Designing a minibinder against a Pseudomonas DUF2513 protein

The site on this DUF2513 domain-containing protein from Pseudomonas mixes exposed hydrophobic side chains with charged residues and backbone groups, mostly on strands and loops. A helical binder has to cover the oily patches without leaving polar groups buried and unpaired.

Target sequence: MTTSNIKRFDELTGQILGVLYESFPVPRVLLLKDLISDGISFDERVGFDVPNENGEFLFACIDWLTESGYLRFQSKIQATGYSECVLTAKGLEVLKATPDSLSTESSLGEQLIDASKTGAKSLIGDLAGQALSIGVKFATNHLGLPG

Starting minibinder, 94 residues: NGFKTSEDELFDAIMEGARRGIANLRRLIEDHRRKREEGASEEDEAEFRKRLSYWATYIVNFLDEILDSLGLSDEQLAELEDLYIQVADLVRSA

The two are predicted to dock like this:
């Protein structure tokens, strides 16, 4: 059974944002092989291991997060990853938020780092969902979009 | 020294992928040499030349992307040049 695209997206988003929060403000590489284990397959037409559906889904997630203003990168390198990735101001602000439902002073970004170390995928996805929800409100409120 | 930048990690990952591609290319050539010894047809030879071209071109384009995307040390440039030479030698000897 395949997991829903939204659940897959949330879990990958949490992983991506967590590693970039940990490295902020130092740009870092995002490698396909570090983020998913089943993202490449051999393509006989070109004699090379290339991204499969899972790898392309990961690239779509990173591209969407970039286009939505959470991170930036310098270059996308086929079959491998992205160079010099770093959170944008929006990405950082969202991850510095402290959820009201928690009694701790830990930010979403700190919680993502902790959850990632224990491999708690469901928690990672939930934290990412909270972060993206904050990001939507941030963009709407700060842009002053006309009614 | 224990210092390894995230750019060095990207370079190492790219090089690992490229080396696997070259190994695949070498295997393709050796398999076809065996087929020639057994009496390869004109169709077999044409198929091989097409596949050789596609596989070698993909590796070269992959290596070119490294040069365009990363600032490489002299040592990393030498490693990359060695791979270009390996591809060229394989194609010439095919």
């Amino acid at each position: 059974m395949t997991t829903s695209n939204i659940k897959r997206f949330d879990e990958l988003t949490g992983q991506i944002l967590g590693v970039l929060y940990e490295s902020f403000p130092v740009p870092r590489v995002l490698l396909l092989k570090d983020l998913i284990s089943d993202g490449i397959s051999f393509d006989e037409r070109v004699g090379f291991d290339v991204p499969n559906e899972n790898g392309e889904f990961l690239f779509a997630c990173i591209d969407w997060l970039t286009e939505s203003g959470y991170l930036r990168f310098q270059s996308k390198i086929q079959a491998t990853g992205y160079s010099e990735c770093v959170l944008t101001a929006k990405g950082l602000e969202v991850l510095k938020a402290t959820p009201d439902s928690l009694s701790t002073e830990s930010s979403l970004g700190e919680q993502l780092i902790d959850a990632s170390k224990t491999g708690a995928k469901s928690l990672i996805g939930d934290l990412a969902g909270q972060a993206l929800s904050i990001g939507v409100k941030f963009a709407t409120n700060h842009l002053g979009l006309p009614g | 020294n224990g210092f390894k930048t995230s750019e060095d990690e990207l370079f190492d990952a790219i090089m690992e992928g490229a080396r696997r591609g070259i190994a695949n290319l070498r295997r393709l050539i050796e398999d076809h040499r065996r087929k020639r010894e057994e009496g390869a047809s004109e169709e077999d030879e044409a198929e091989f030349r097409k596949r050789l071209s596609y596989w070698a071109t993909y590796i070269v384009n992959f290596l070119d992307e490294i040069l365009d995307s990363l600032g490489l040390s002299d040592e990393q440039l030498a490693e990359l040049e060695d791979l270009y030479i390996q591809v060229a030698d394989l194609v010439r000897s095919a």

Nothing here is measured by experiment; all structures and outcomes are predicted by a computational model. Each variant is made from, and compared with, the best design so far, called the parent. Mutations always refer to the binder.

1. What does L10V + G17W + W55S do to the starting design? The calculation strongly disfavors it. In the parent, L10 on helix 1 lies against target I77, T80 and S83, G17 grazes target F48, and W55 on helix 2 covers target F42, E44, V46 and G47. The variant cannot be placed reliably, so lost packing and crowding at position 17 are only possible causes.

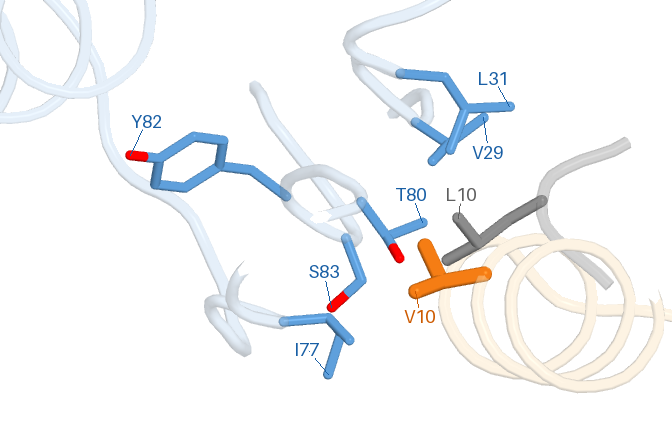
L10V beside target I77, T80 and S83, with the old side chain gray, the new one orange and target residues blue. Here and below, any dashes link polar atoms that lie close in one sampled model; the text counts only contacts that most of the models share.

2. How does G21Y + Y54D + W55Q fare? It is a far poorer predicted binder, with no dependable docked structure. Binder G21 lies near target G47 and F48, where tyrosine may not fit, while the other mutations replace aromatic rings on helix 2 with polar groups. Their effects cannot be separated.

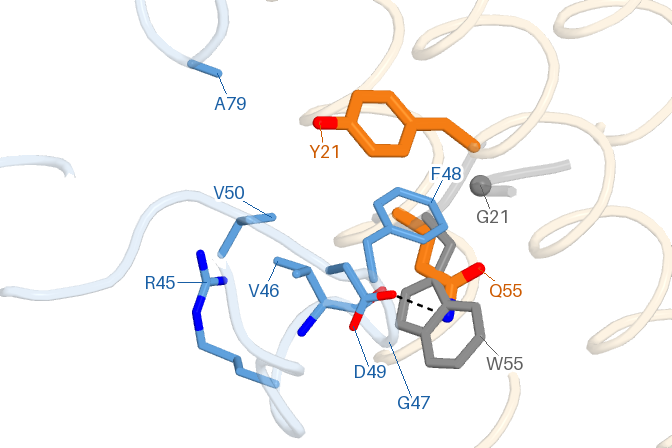
W55Q and G21Y near target R45, V46, G47 and F48.

3. What follows from E7S + W55Q + F62G? The modelled interface deteriorates sharply, leaving the binder's placement uncertain. E7 only skims target S83 and E84, but F62 rests on target F48. Glycine removes that side chain and tends to loosen helices, which may compound the loss of the W55 ring.

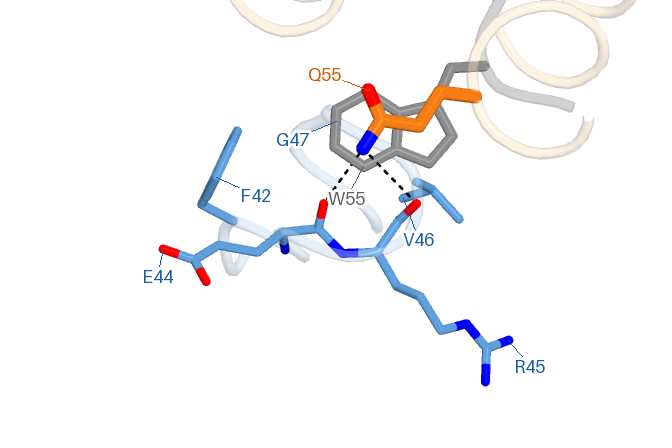
W55Q with target F42, E44, V46 and G47.

4. What about W55V alone? This variant is heavily disfavored by the calculation. Valine still reaches target V46 but gives up packing on F42, E44 and G47, along with the hydrogen bond to the E44 backbone. New contacts from binder R51 and Y54 do not compensate. Tryptophan probably suits this spot because it combines a broad face with a hydrogen-bond donor.

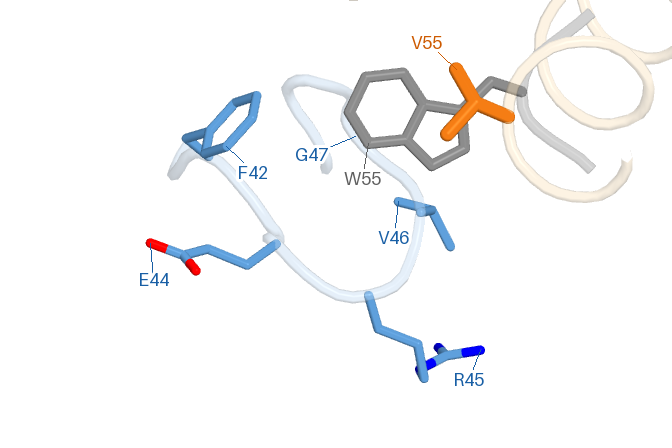
W55V against target F42, E44, V46 and G47.

5. How does R20K + Y58L + E65I compare with the parent? Predicted binding is much poorer, and no trustworthy complex emerges. In the parent, R20 forms a salt bridge with target D49, Y58 lies across target V46, F48 and V50, and E65 hydrogen-bonds to the backbone of target Q78. Disturbing any of these could matter.

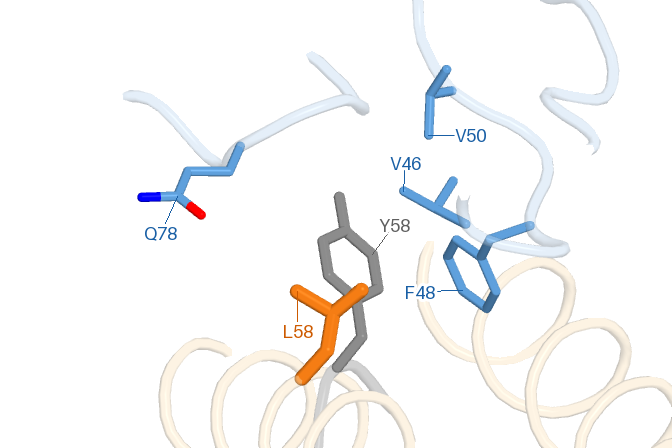
Y58L beside target V46, F48 and V50.

6. What is the effect of Y54W, on helix 2? The modelled interface is essentially unchanged, and the parent stays. Either ring merely brushes target R45, so the larger one apparently finds nothing more to cover.

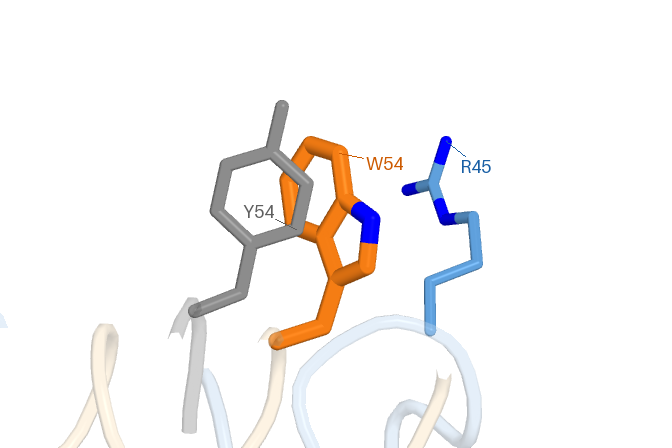
Y54W next to target R45.

7. And A13L, on helix 1? The calculation has no real preference, so alanine remains. Leucine keeps the contact with target L31 and extends to K33, but the added packing brings no evident benefit.

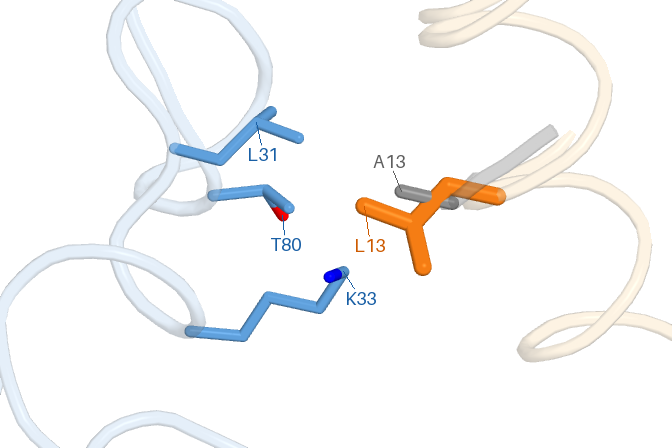
A13L with target L31 and K33.

8. What happens with Y54I? It is a better predicted binder and becomes the parent. Tyrosine lightly touches target R45, whereas isoleucine also approaches V46. A compact aliphatic group may suit that hydrophobic neighbor better than either aromatic ring, though such faint contacts explain little.

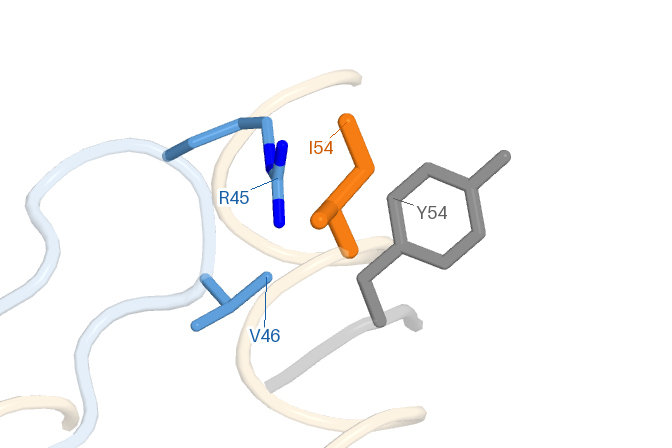
Y54I near target R45 and V46.

9. Where does I14A + F62L + S69E lead? The modelled interface improves, and these mutations join Y54I in the parent. Alanine largely withdraws from target I77 and T80, while leucine maintains packing on target F48. E69, on helix 2, packs against target I77 and makes a backbone hydrogen bond to target S75, residues that serine hardly reaches. Binder L10 gains target S75 and Y82, and binder S6 bonds to the backbone of target R28, although packing on target F42 and the salt bridge from binder R51 to target E44 are lost. The binder may settle differently, but no single mutation can take the credit.

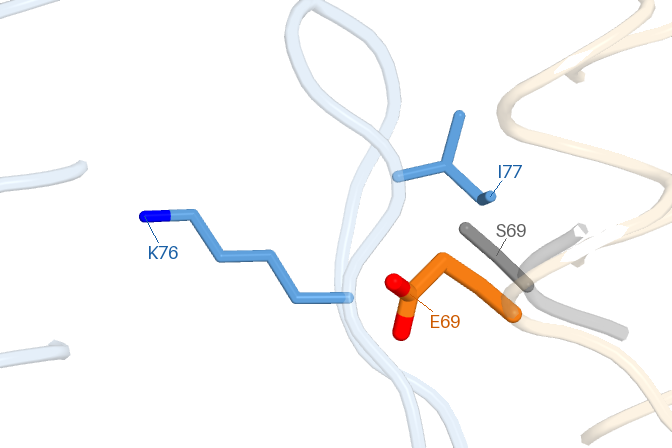
S69E beside target K76 and I77.

10. Does E9L, on helix 1, change anything? Predicted binding stays level, and the mutation is not kept. Leucine rests on target V29 just as glutamate does. Binder E7 no longer sits close to the like charge of target E84, without apparent gain.

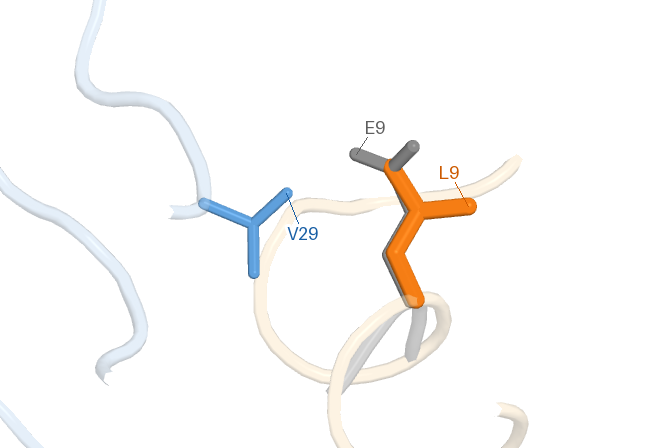
E9L against target V29.

11. How is E7Q + E9V + G21M judged? The calculation disfavors it. Glutamine trades the like-charge approach to target E84 for hydrogen bonds to target S75 and S83, valine retains target V29, and methionine meets target F48. Elsewhere, however, binder R20 loses its salt bridge to target D49, S6 its bond to target R28, and L10 its contact with target S75. Bulk at position 21 might displace helix 1, but that mutation is not tested alone.

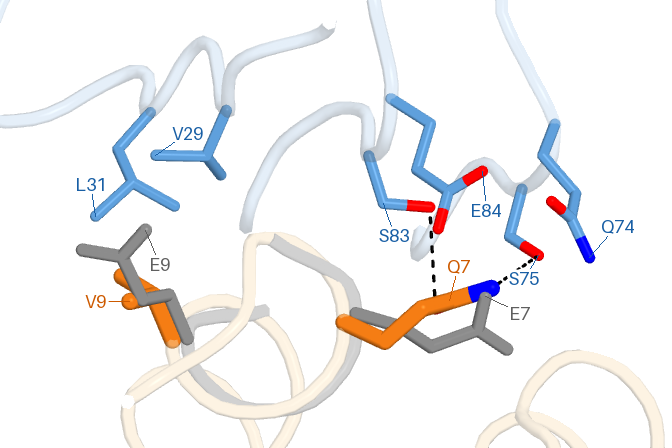
E7Q and E9V with target V29, S75, S83 and E84.

12. What comes of T5R, in the loop before helix 1? The modelled interface neither improves nor deteriorates, so threonine stays. Both side chains only skirt target E84, and arginine forms no salt bridge despite its complementary charge.

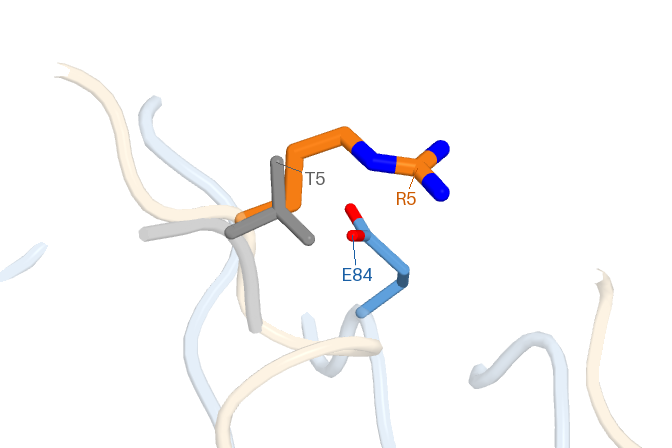
T5R near target E84.

13. How does E7Q + A18D + E69Y perform? It is about as good a predicted binder as the parent, which is retained. Q7 again hydrogen-bonds to target S75 and S83, and position 18 remains at the fringe of target F48. Tyrosine preserves the backbone bond to target S75 but loses packing on I77. Gains and losses may cancel, or each may be small.

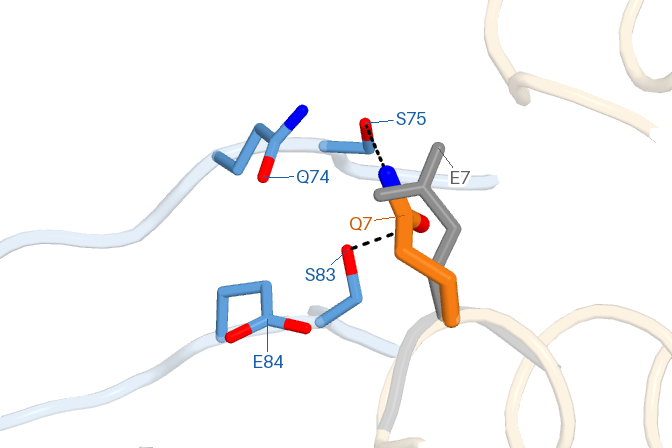
E7Q among target S75, S83 and E84.

14. What does the calculation make of E9H? It finds little difference, and the parent stands. Histidine keeps the contact with target V29, and the salt bridge between binder R51 and target E44 returns with no clear advantage.

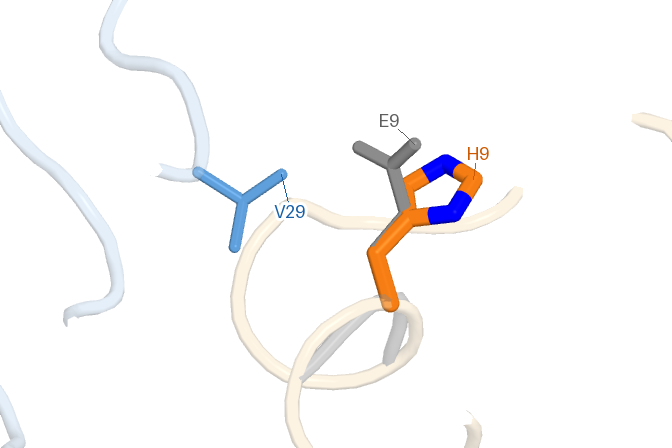
E9H beside target V29.

15. What results from Y58W, on helix 2? Predicted binding holds steady, and tyrosine is kept. Tryptophan covers the same target residues, V46, F48 and V50, suggesting that either aromatic face serves this hydrophobic patch.

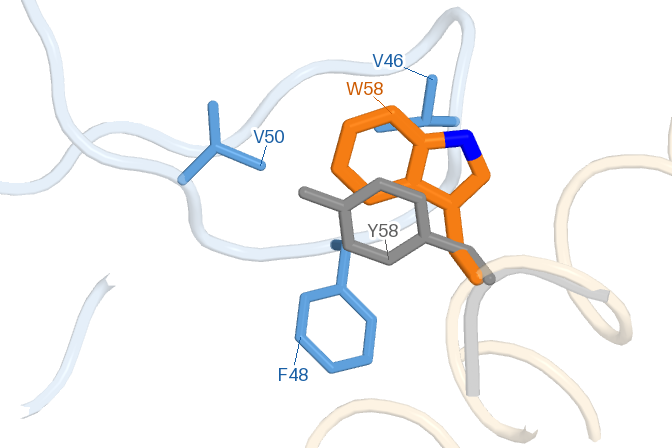
Y58W over target V46, F48 and V50.

16. And E9M? It is neither favored nor disfavored by the calculation, leaving the parent in place. Methionine lies on target V29, while binder S6 loses its bond to the backbone of target R28. Position 9 seems to accept quite different side chains.

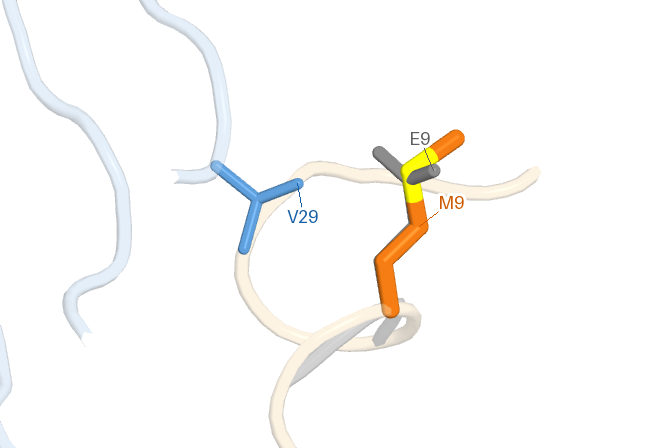
E9M next to target V29.

17. What does A14K do on helix 1? The modelled interface deteriorates, so alanine stays. Lysine packs against target I77 and T80 and hydrogen-bonds to the Q78 backbone. Meanwhile binder S6 leaves target R28 and meets S83, and binder L10 gains target V29 and L31. A long, charged side chain may shift the helix or be costly to bury, outweighing its new contacts.

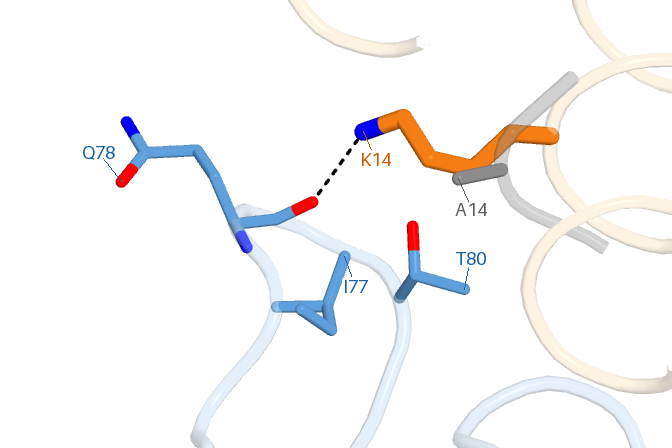
A14K with target I77, Q78 and T80.

The best design overall is variant 9, carrying I14A + Y54I + F62L + S69E. It is a far better predicted binder than the start, and its complex is modelled with confidence.

Final sequence: NGFKTSEDELFDAAMEGARRGIANLRRLIEDHRRKREEGASEEDEAEFRKRLSIWATYIVNLLDEILDELGLSDEQLAELEDLYIQVADLVRSA

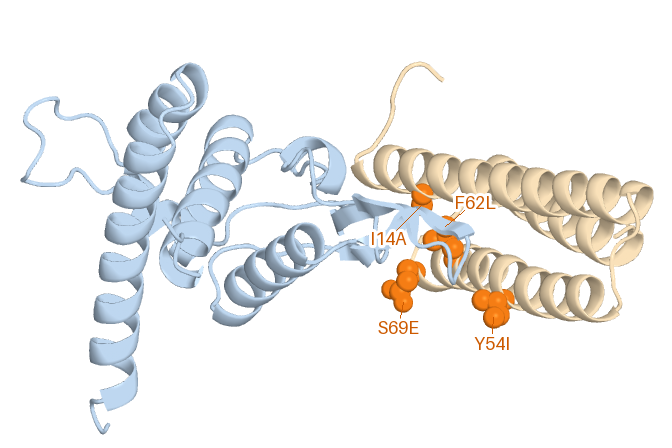
The whole final complex, with the target pale blue, the binder pale orange and side chains that differ from the start as orange spheres.

The predictions favor hydrophobic cover for target V46, F48 and V50, supplied by helix 2. The clearest need is tryptophan at binder position 55, which also hydrogen-bonds to the backbone of target E44 and R45. Around it belong isoleucine at 54 and tyrosine or tryptophan at 58, with I59 and L62 against target F48. On the target stretch from S75 to S83, binder L10 packs broadly, while E65, E69 and L70 gather around target I77. Polar contacts complete the modelled interface: binder E16 and R20 pair with target K33 and D49 respectively, and binder S6 and N24 bond to the target backbone.

The calculation disfavors valine in place of W55 and lysine in place of the small alanine at 14. Bulky residues at 17 or 21, leucine at 58 and glycine at 62 deserve caution, though they appear only in combinations. The substitutions tried singly at 5, 9 and 13 make little predicted difference, and an added contact is not in itself a reason to expect tighter binding.